# Changing an antibody Fv against a DUF2493 domain-containing protein

The target is a DUF2493 domain-containing protein: MRVLVCGGRHWSDKAPIRNVLNLIPKIEVLIEGEARGADRLAKKVAGKRKIPVKELSAKWDKHGKAAGPIRNRKMLDEGDPDIVLAFHRNLEKSKGTRDMLQKAVSEGVPAAVCRE

The starting Fv, numbered sequentially along each chain: VH: EVQLQQSGPELVQPGASVKISCKTSGYDISFHATHWVKQSHGKSLEWIGGIYVRRGFISYKQSFKDKATLTVDKSSSTAYMELNSLTSEDSAVYYCATKNFDYWGQGTLVTVSA VL: DILLTQSPAILSVSPGERVSFSCRASQSVDVELHWFQQRINGSPRLLIEYVSVLASGIPSRFSGSGSGTDFTLTINSVESEDIADYYCQQQYQNPLTFGSGTKLEIK

All structures and outcomes here are computed predictions, and none has been measured in an experiment.

## Light Y92K

Q: What happens when light Tyr92, in CDR-L3, becomes lysine?

A: The variant is superior by the score and becomes the reference, the design on which further changes are made and judged. Both residues hydrogen-bond to target Gln102 through the backbone, so the bond needs no aromatic ring. Elsewhere, heavy Arg54 no longer sits near the like charge of target Arg2, and heavy Arg55 loses its salt bridge to target Asp80. These contacts do not clearly explain the gain.

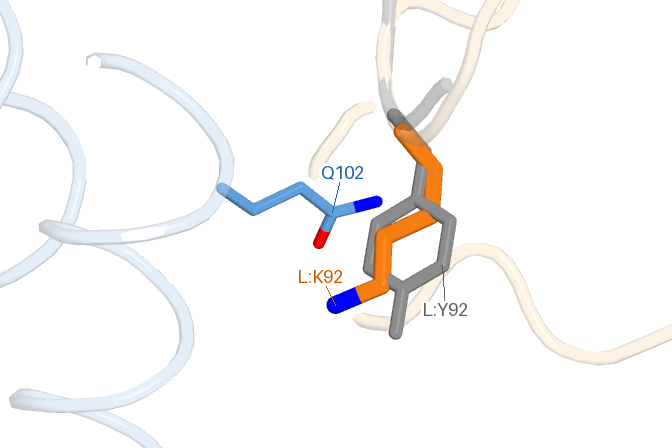
Light Y92K beside target Gln102, with the old side chain in gray, the new one in orange and the target residue in blue. These views use one predicted model apiece and draw its polar contacts as dashes; the discussion ignores those that don't recur across predictions.

## Light V53D

Q: How does aspartate fare in place of light Val53, in CDR-L2?

A: It is inferior by the score, so valine stays. Valine only grazes target His63 and Ile70, whereas aspartate hydrogen-bonds to His63. That bond may not repay the cost of drawing a charged group partly out of water. Heavy Arg54 also comes near target Arg2 again, and heavy Arg55 stops resting against target Asp82.

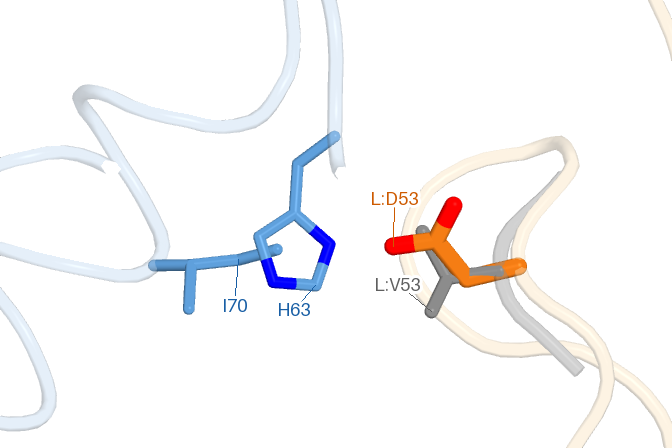
Light V53D with target His63 and Ile70.

## Heavy K99Y + light Y50W

Q: What comes of tyrosine at heavy 99, in CDR-H3, together with tryptophan at light 50, in CDR-L2?

A: By the score, the pair is far inferior and is dropped. Heavy Lys99 forms salt bridges to target Asp77 and Glu107, while tyrosine merely lies against Asp77. Tryptophan keeps light Tyr50's contacts with target Pro69, Ile70 and Arg73 but misses Ala66. The hydrogen bond from heavy Asn100 to target Asp77 also goes, and heavy Arg55 shifts its salt bridge from target Asp82 to Asp80. Removing a positive charge between two acids is a plausible cause, though neither change is isolated.

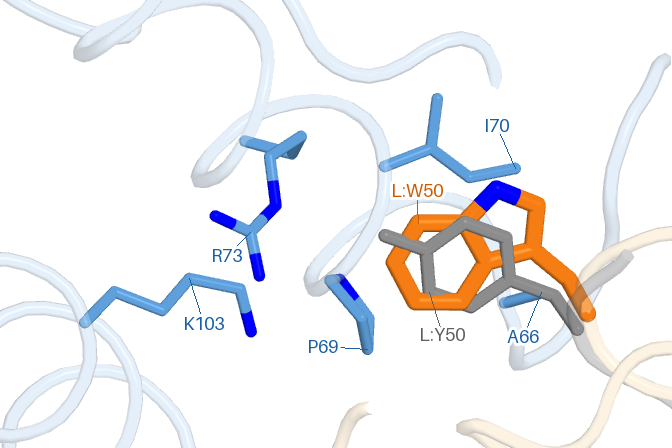
Light Y50W among target Ala66, Pro69, Ile70 and Arg73.

## Heavy F57L + light Y50Q

Q: What if heavy Phe57, in CDR-H2, becomes leucine and light Tyr50 becomes glutamine?

A: This variant is far inferior by the score, and the reference stands. In the reference, heavy Phe57 lies against target Glu107 and Gly108, and light Tyr50 covers the helical target residues Ala66, Pro69, Ile70 and Arg73. The variant cannot be placed reliably on the target, so its contacts are unknown. Losing both rings may remove too much contact surface.

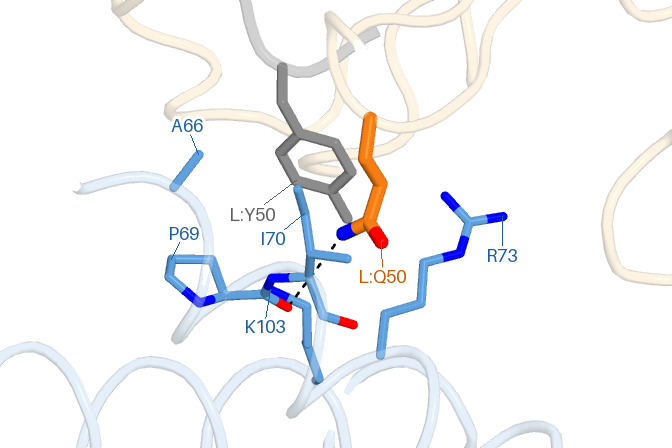
Light Y50Q with target Ala66, Pro69, Ile70 and Arg73.

## Heavy R54F + heavy F57L

Q: How does CDR-H2 respond to phenylalanine at heavy 54 and leucine at heavy 57?

A: The result is far inferior by the score, and neither change is kept. Heavy Arg54 pairs with Asp80 and Asp82 in a target loop, which uncharged phenylalanine cannot do, and leucine removes the ring beside target Glu107 and Gly108. The modelled complex is too uncertain to show new contacts. Both variants with heavy F57L fare badly, but each carries another change that could be responsible.

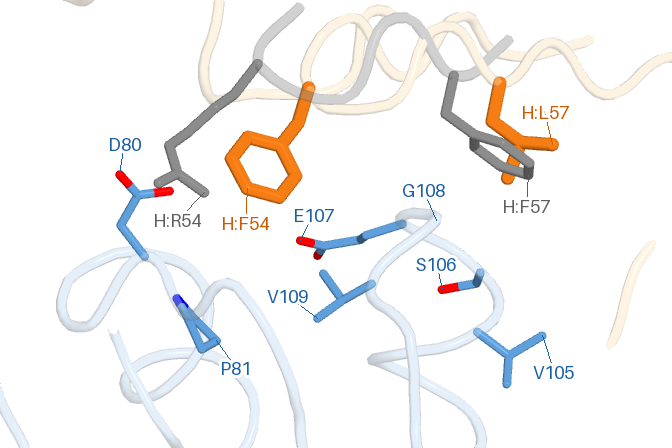
Heavy R54F + heavy F57L near target Asp80, Pro81, Glu107 and Gly108.

## Heavy N100K

Q: What does lysine do in place of heavy Asn100, in CDR-H3?

A: It comes out about level by the score and is not adopted. Asparagine touches target Arg73 and hydrogen-bonds to Asp77, while lysine only brushes Asp77. A loose attraction to the acid may offset the lost contacts, but no salt bridge forms.

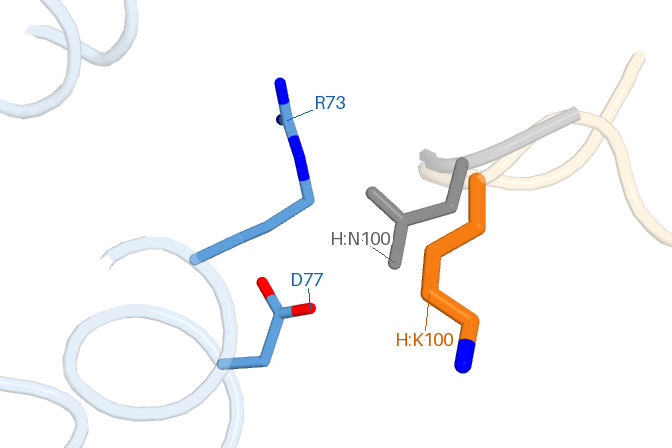
Heavy N100K beside target Arg73 and Asp77.

## Heavy N100H + light Y50W

Q: What follows from histidine at heavy 100 combined with tryptophan at light 50?

A: The combination is superior by the score, and both changes enter the reference. Histidine keeps the hydrogen bond to target Asp77 and the contact with Arg73, and now also fits against Asp77, as suits a ring that is both flat and polar. Tryptophan covers target Ala66, Ile70 and Arg73 but gives up Pro69. Heavy Lys99 lies less closely against target Asp77 while retaining its salt bridge. Either change, or both, could supply the gain.

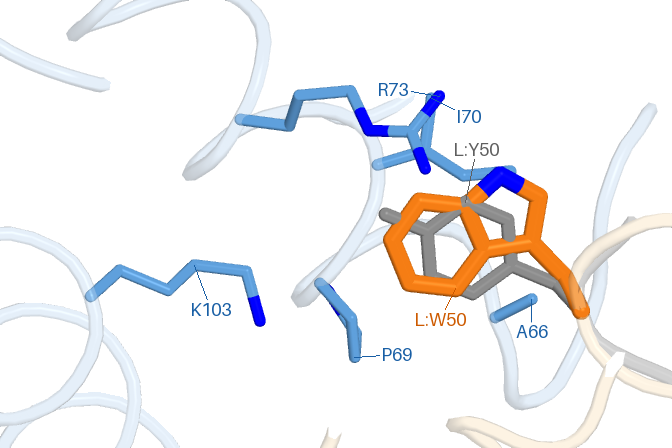
Light Y50W with target Ala66, Pro69, Ile70 and Arg73.

## Heavy F57Y

Q: What is the effect of turning heavy Phe57 into tyrosine?

A: The score is essentially unchanged, and phenylalanine stays. Either ring lies over target Ser106, Glu107 and Gly108, where a helix runs into a loop, and the added hydroxyl finds no bonding partner on the target. Heavy Arg55 regains a salt bridge to target Asp80 without evident benefit.

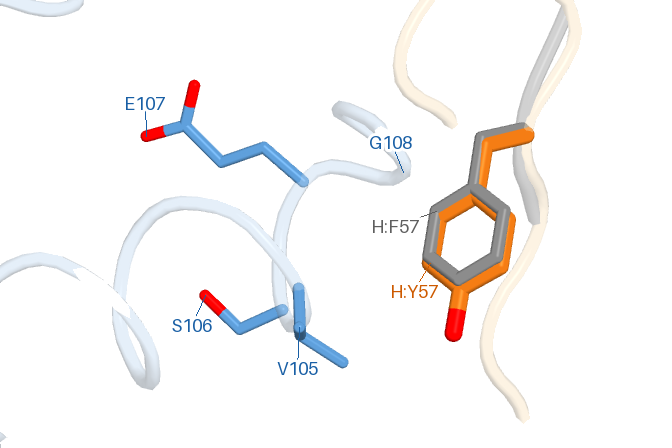
Heavy F57Y alongside target Val105, Ser106, Glu107 and Gly108.

## Heavy K99L + light W50Y

Q: How does the design fare with leucine at heavy 99 and tyrosine back at light 50?

A: It is inferior by the score, so both changes are discarded. Leucine hardly reaches target Asp77 and Glu107, and both of lysine's salt bridges disappear. At light 50, tyrosine exchanges contact with target Arg73 for Pro69. Both variants that remove heavy Lys99 lose ground, whichever ring occupies light 50. This suggests that the charge matters, although it is never removed alone.

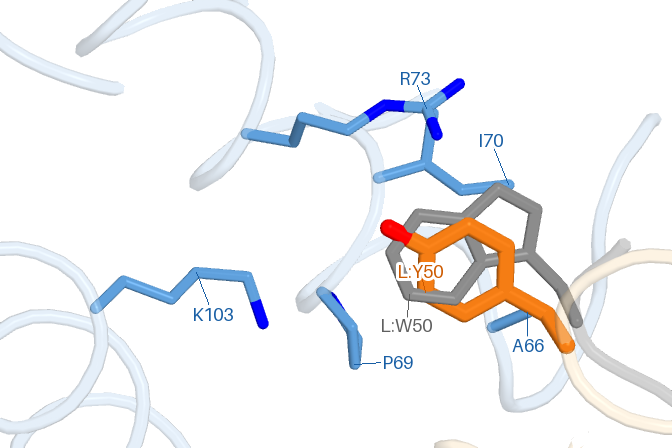
Light W50Y among target Ala66, Pro69, Ile70 and Arg73.

## Light V31N

Q: What happens if light Val31, in CDR-L1, becomes asparagine?

A: By the score asparagine is inferior, and valine remains. Valine nestles against target Lys65, Ala66 and Pro69, and asparagine trades all of this for a hydrogen bond to the Lys65 backbone. Alanine and proline offer mostly nonpolar surface, which probably suits a small hydrophobic side chain better than an amide.

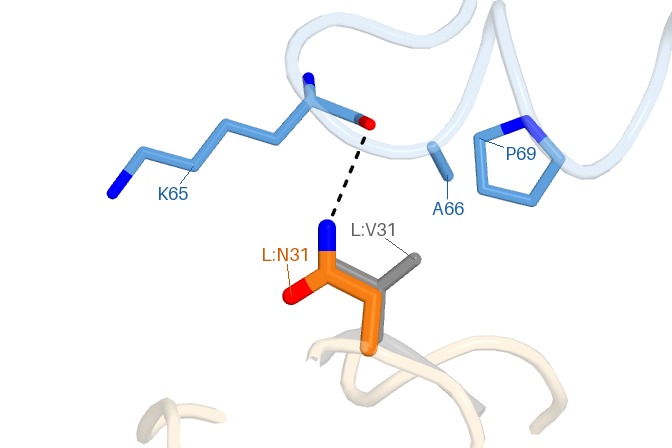
Light V31N with target Lys65, Ala66 and Pro69.

## Light V53I

Q: How does isoleucine compare with valine at light 53?

A: Isoleucine is superior by the score and is carried forward. Where valine only skims target His63 and Ile70, isoleucine, larger by one carbon, settles against His63. Taken with the aspartate variant, this suggests that the site rewards nonpolar contact with the histidine more than a hydrogen bond from a charged group.

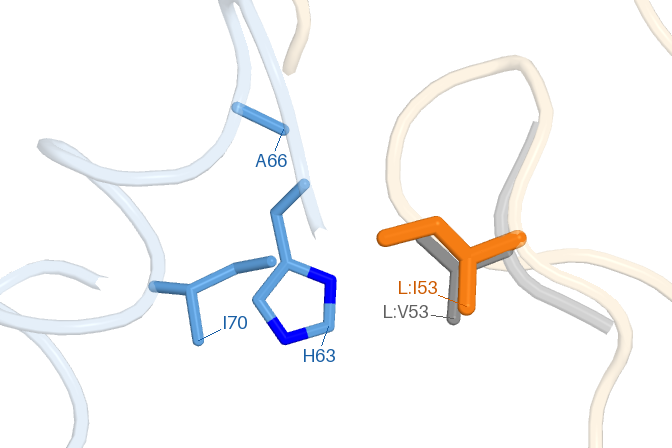
Light V53I near target His63, Ala66 and Ile70.

## Heavy F57Y, with light Ile53 present

Q: What does tyrosine at heavy 57 do in this reference?

A: The two designs are about even by the score, so phenylalanine is retained. Both rings contact target Ser106, Glu107 and Gly108, and the hydroxyl again appears tolerated but unneeded.

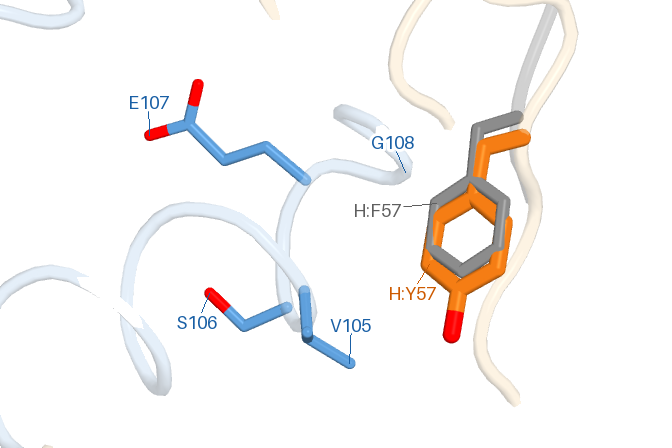
Heavy F57Y with target Val105, Ser106, Glu107 and Gly108.

## Light Q93N

Q: What comes of shortening light Gln93, in CDR-L3, to asparagine?

A: The score hardly moves, and the change is left out. Glutamine has no lasting contact with the target, while asparagine hydrogen-bonds to target Gln102. Such a bond may simply replace one that the amides would otherwise make with water.

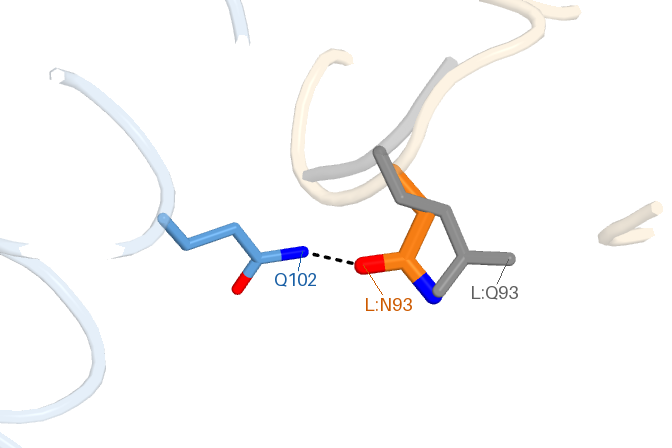
Light Q93N beside target Gln102.

## Heavy H100D

Q: What if heavy His100 becomes aspartate?

A: The variant is far inferior by the score, and histidine stays. Its close fit against target Arg73 and Asp77 and its hydrogen bond to Asp77 give way to a negative charge beside that acid, so repulsion is the likely cause. The framework residue light Glu49 also loses its salt bridge to target Arg73, and heavy Phe57 loses touch with target Ser106. A new bridge from light Lys92 to target Asp99 does not compensate.

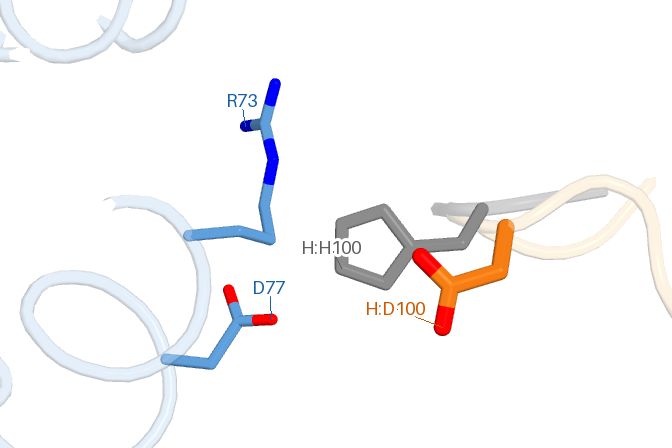
Heavy H100D with target Arg73 and Asp77.

## Heavy R54K + heavy F57Y

Q: How do lysine at heavy 54 and tyrosine at heavy 57 fare together?

A: They are roughly on a par with the reference by the score and are not taken up. Lysine reproduces arginine's salt bridges to target Asp80 and Asp82, suggesting that either positive side chain can serve. Tyrosine still covers target Glu107 and Gly108, though no longer Ser106.

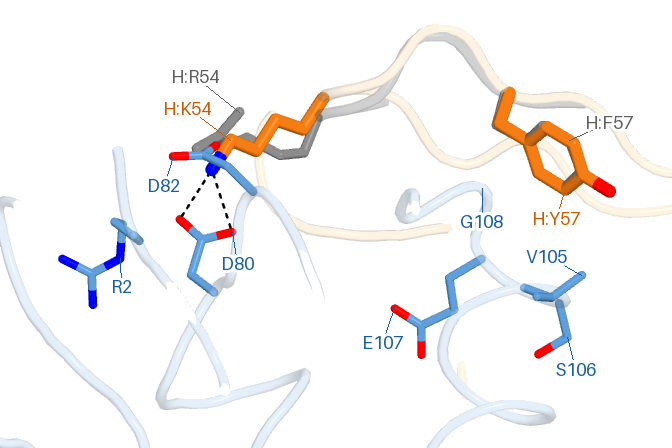
Heavy R54K + heavy F57Y near target Asp80, Asp82, Ser106, Glu107 and Gly108.

## Heavy R54K + heavy H100N

Q: And if lysine at heavy 54 is paired with a return to asparagine at heavy 100?

A: That pairing is inferior by the score and is set aside. Lysine again bridges to target Asp80 and Asp82. Asparagine keeps the hydrogen bond to target Asp77 but lacks histidine's snug contact with Arg73 and Asp77. Light Glu49 loses its bridge to target Arg73 and light Trp50 its contact with target Ala66, while light Lys92 gains a bridge to target Asp99. Since heavy R54K is tolerated in the previous variant, the loss of histidine is the likelier cause.

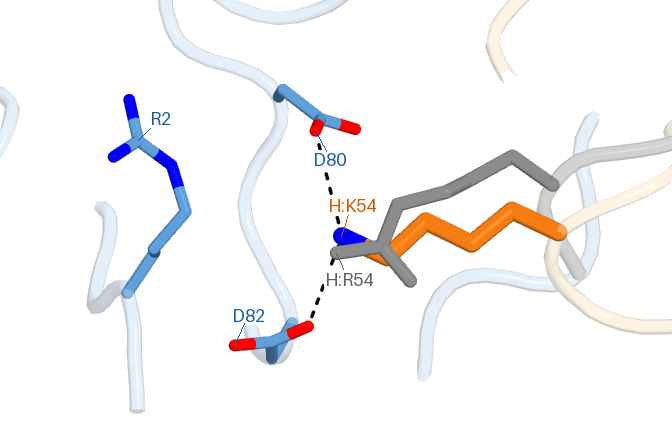
Heavy R54K with target Arg2, Asp80 and Asp82.

## Heavy Y52N

Q: What does asparagine do in place of heavy Tyr52, in CDR-H2?

A: It proves inferior by the score, and tyrosine is kept. The ring rests on target Glu107, which asparagine scarcely reaches. Heavy Arg54 and Arg55 both lose their salt bridges to target Asp82, so the tyrosine may also help position its loop.

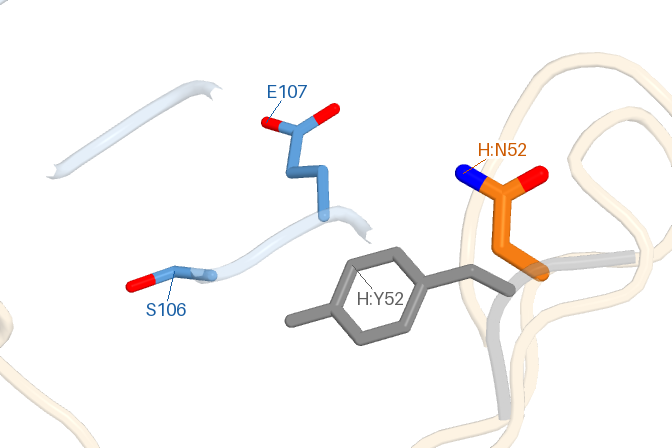
Heavy Y52N beside target Ser106 and Glu107.

## The final design

The best design overall carries light Y92K + heavy N100H + light Y50W + light V53I. It is far superior to the start by the score, and its interface is predicted with confidence.

Its sequence: VH: EVQLQQSGPELVQPGASVKISCKTSGYDISFHATHWVKQSHGKSLEWIGGIYVRRGFISYKQSFKDKATLTVDKSSSTAYMELNSLTSEDSAVYYCATKHFDYWGQGTLVTVSA VL: DILLTQSPAILSVSPGERVSFSCRASQSVDVELHWFQQRINGSPRLLIEWVSILASGIPSRFSGSGSGTDFTLTINSVESEDIADYYCQQQKQNPLTFGSGTKLEIK

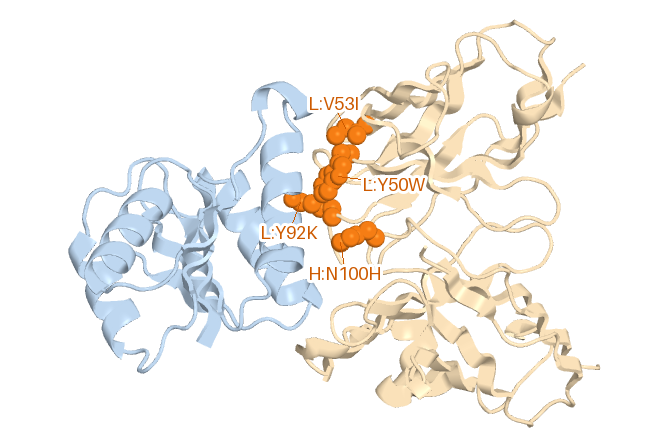
The whole final complex, with the target in pale blue, the binder in pale orange and the side chains that differ from the start as orange spheres.

## What this target wants from a binder

The predictions favor positive charge on the heavy chain opposite the target's acids. Heavy Lys99 bridges target Asp77 and Glu107, while heavy Arg55 and either arginine or lysine at heavy 54 meet target Asp80 and Asp82. Histidine is the preferred residue at heavy 100, where it combines a hydrogen bond with close contact. Around target Glu107, the models favor rings: tyrosine at heavy 52, and phenylalanine or tyrosine at heavy 57.

On the light chain, they favor largely nonpolar cover for the target surface from His63 to Arg73, with valine at 31, a large aromatic residue at 50 and isoleucine at 53. Light Glu32 and Glu49 add salt bridges to target Lys103 and Arg73 respectively, though neither is varied. Lysine is preferred to tyrosine at light 92, for reasons that remain unclear.

The predictions argue against an acid at heavy 100 and against trading nonpolar contact for a small polar side chain at light 31, light 53 or heavy 52. On the less direct evidence of paired changes, they also disfavor removing the charge at heavy 54 or 99, or the ring at heavy 57 or light 50. An added hydrogen bond alone is no reason to expect tighter binding here.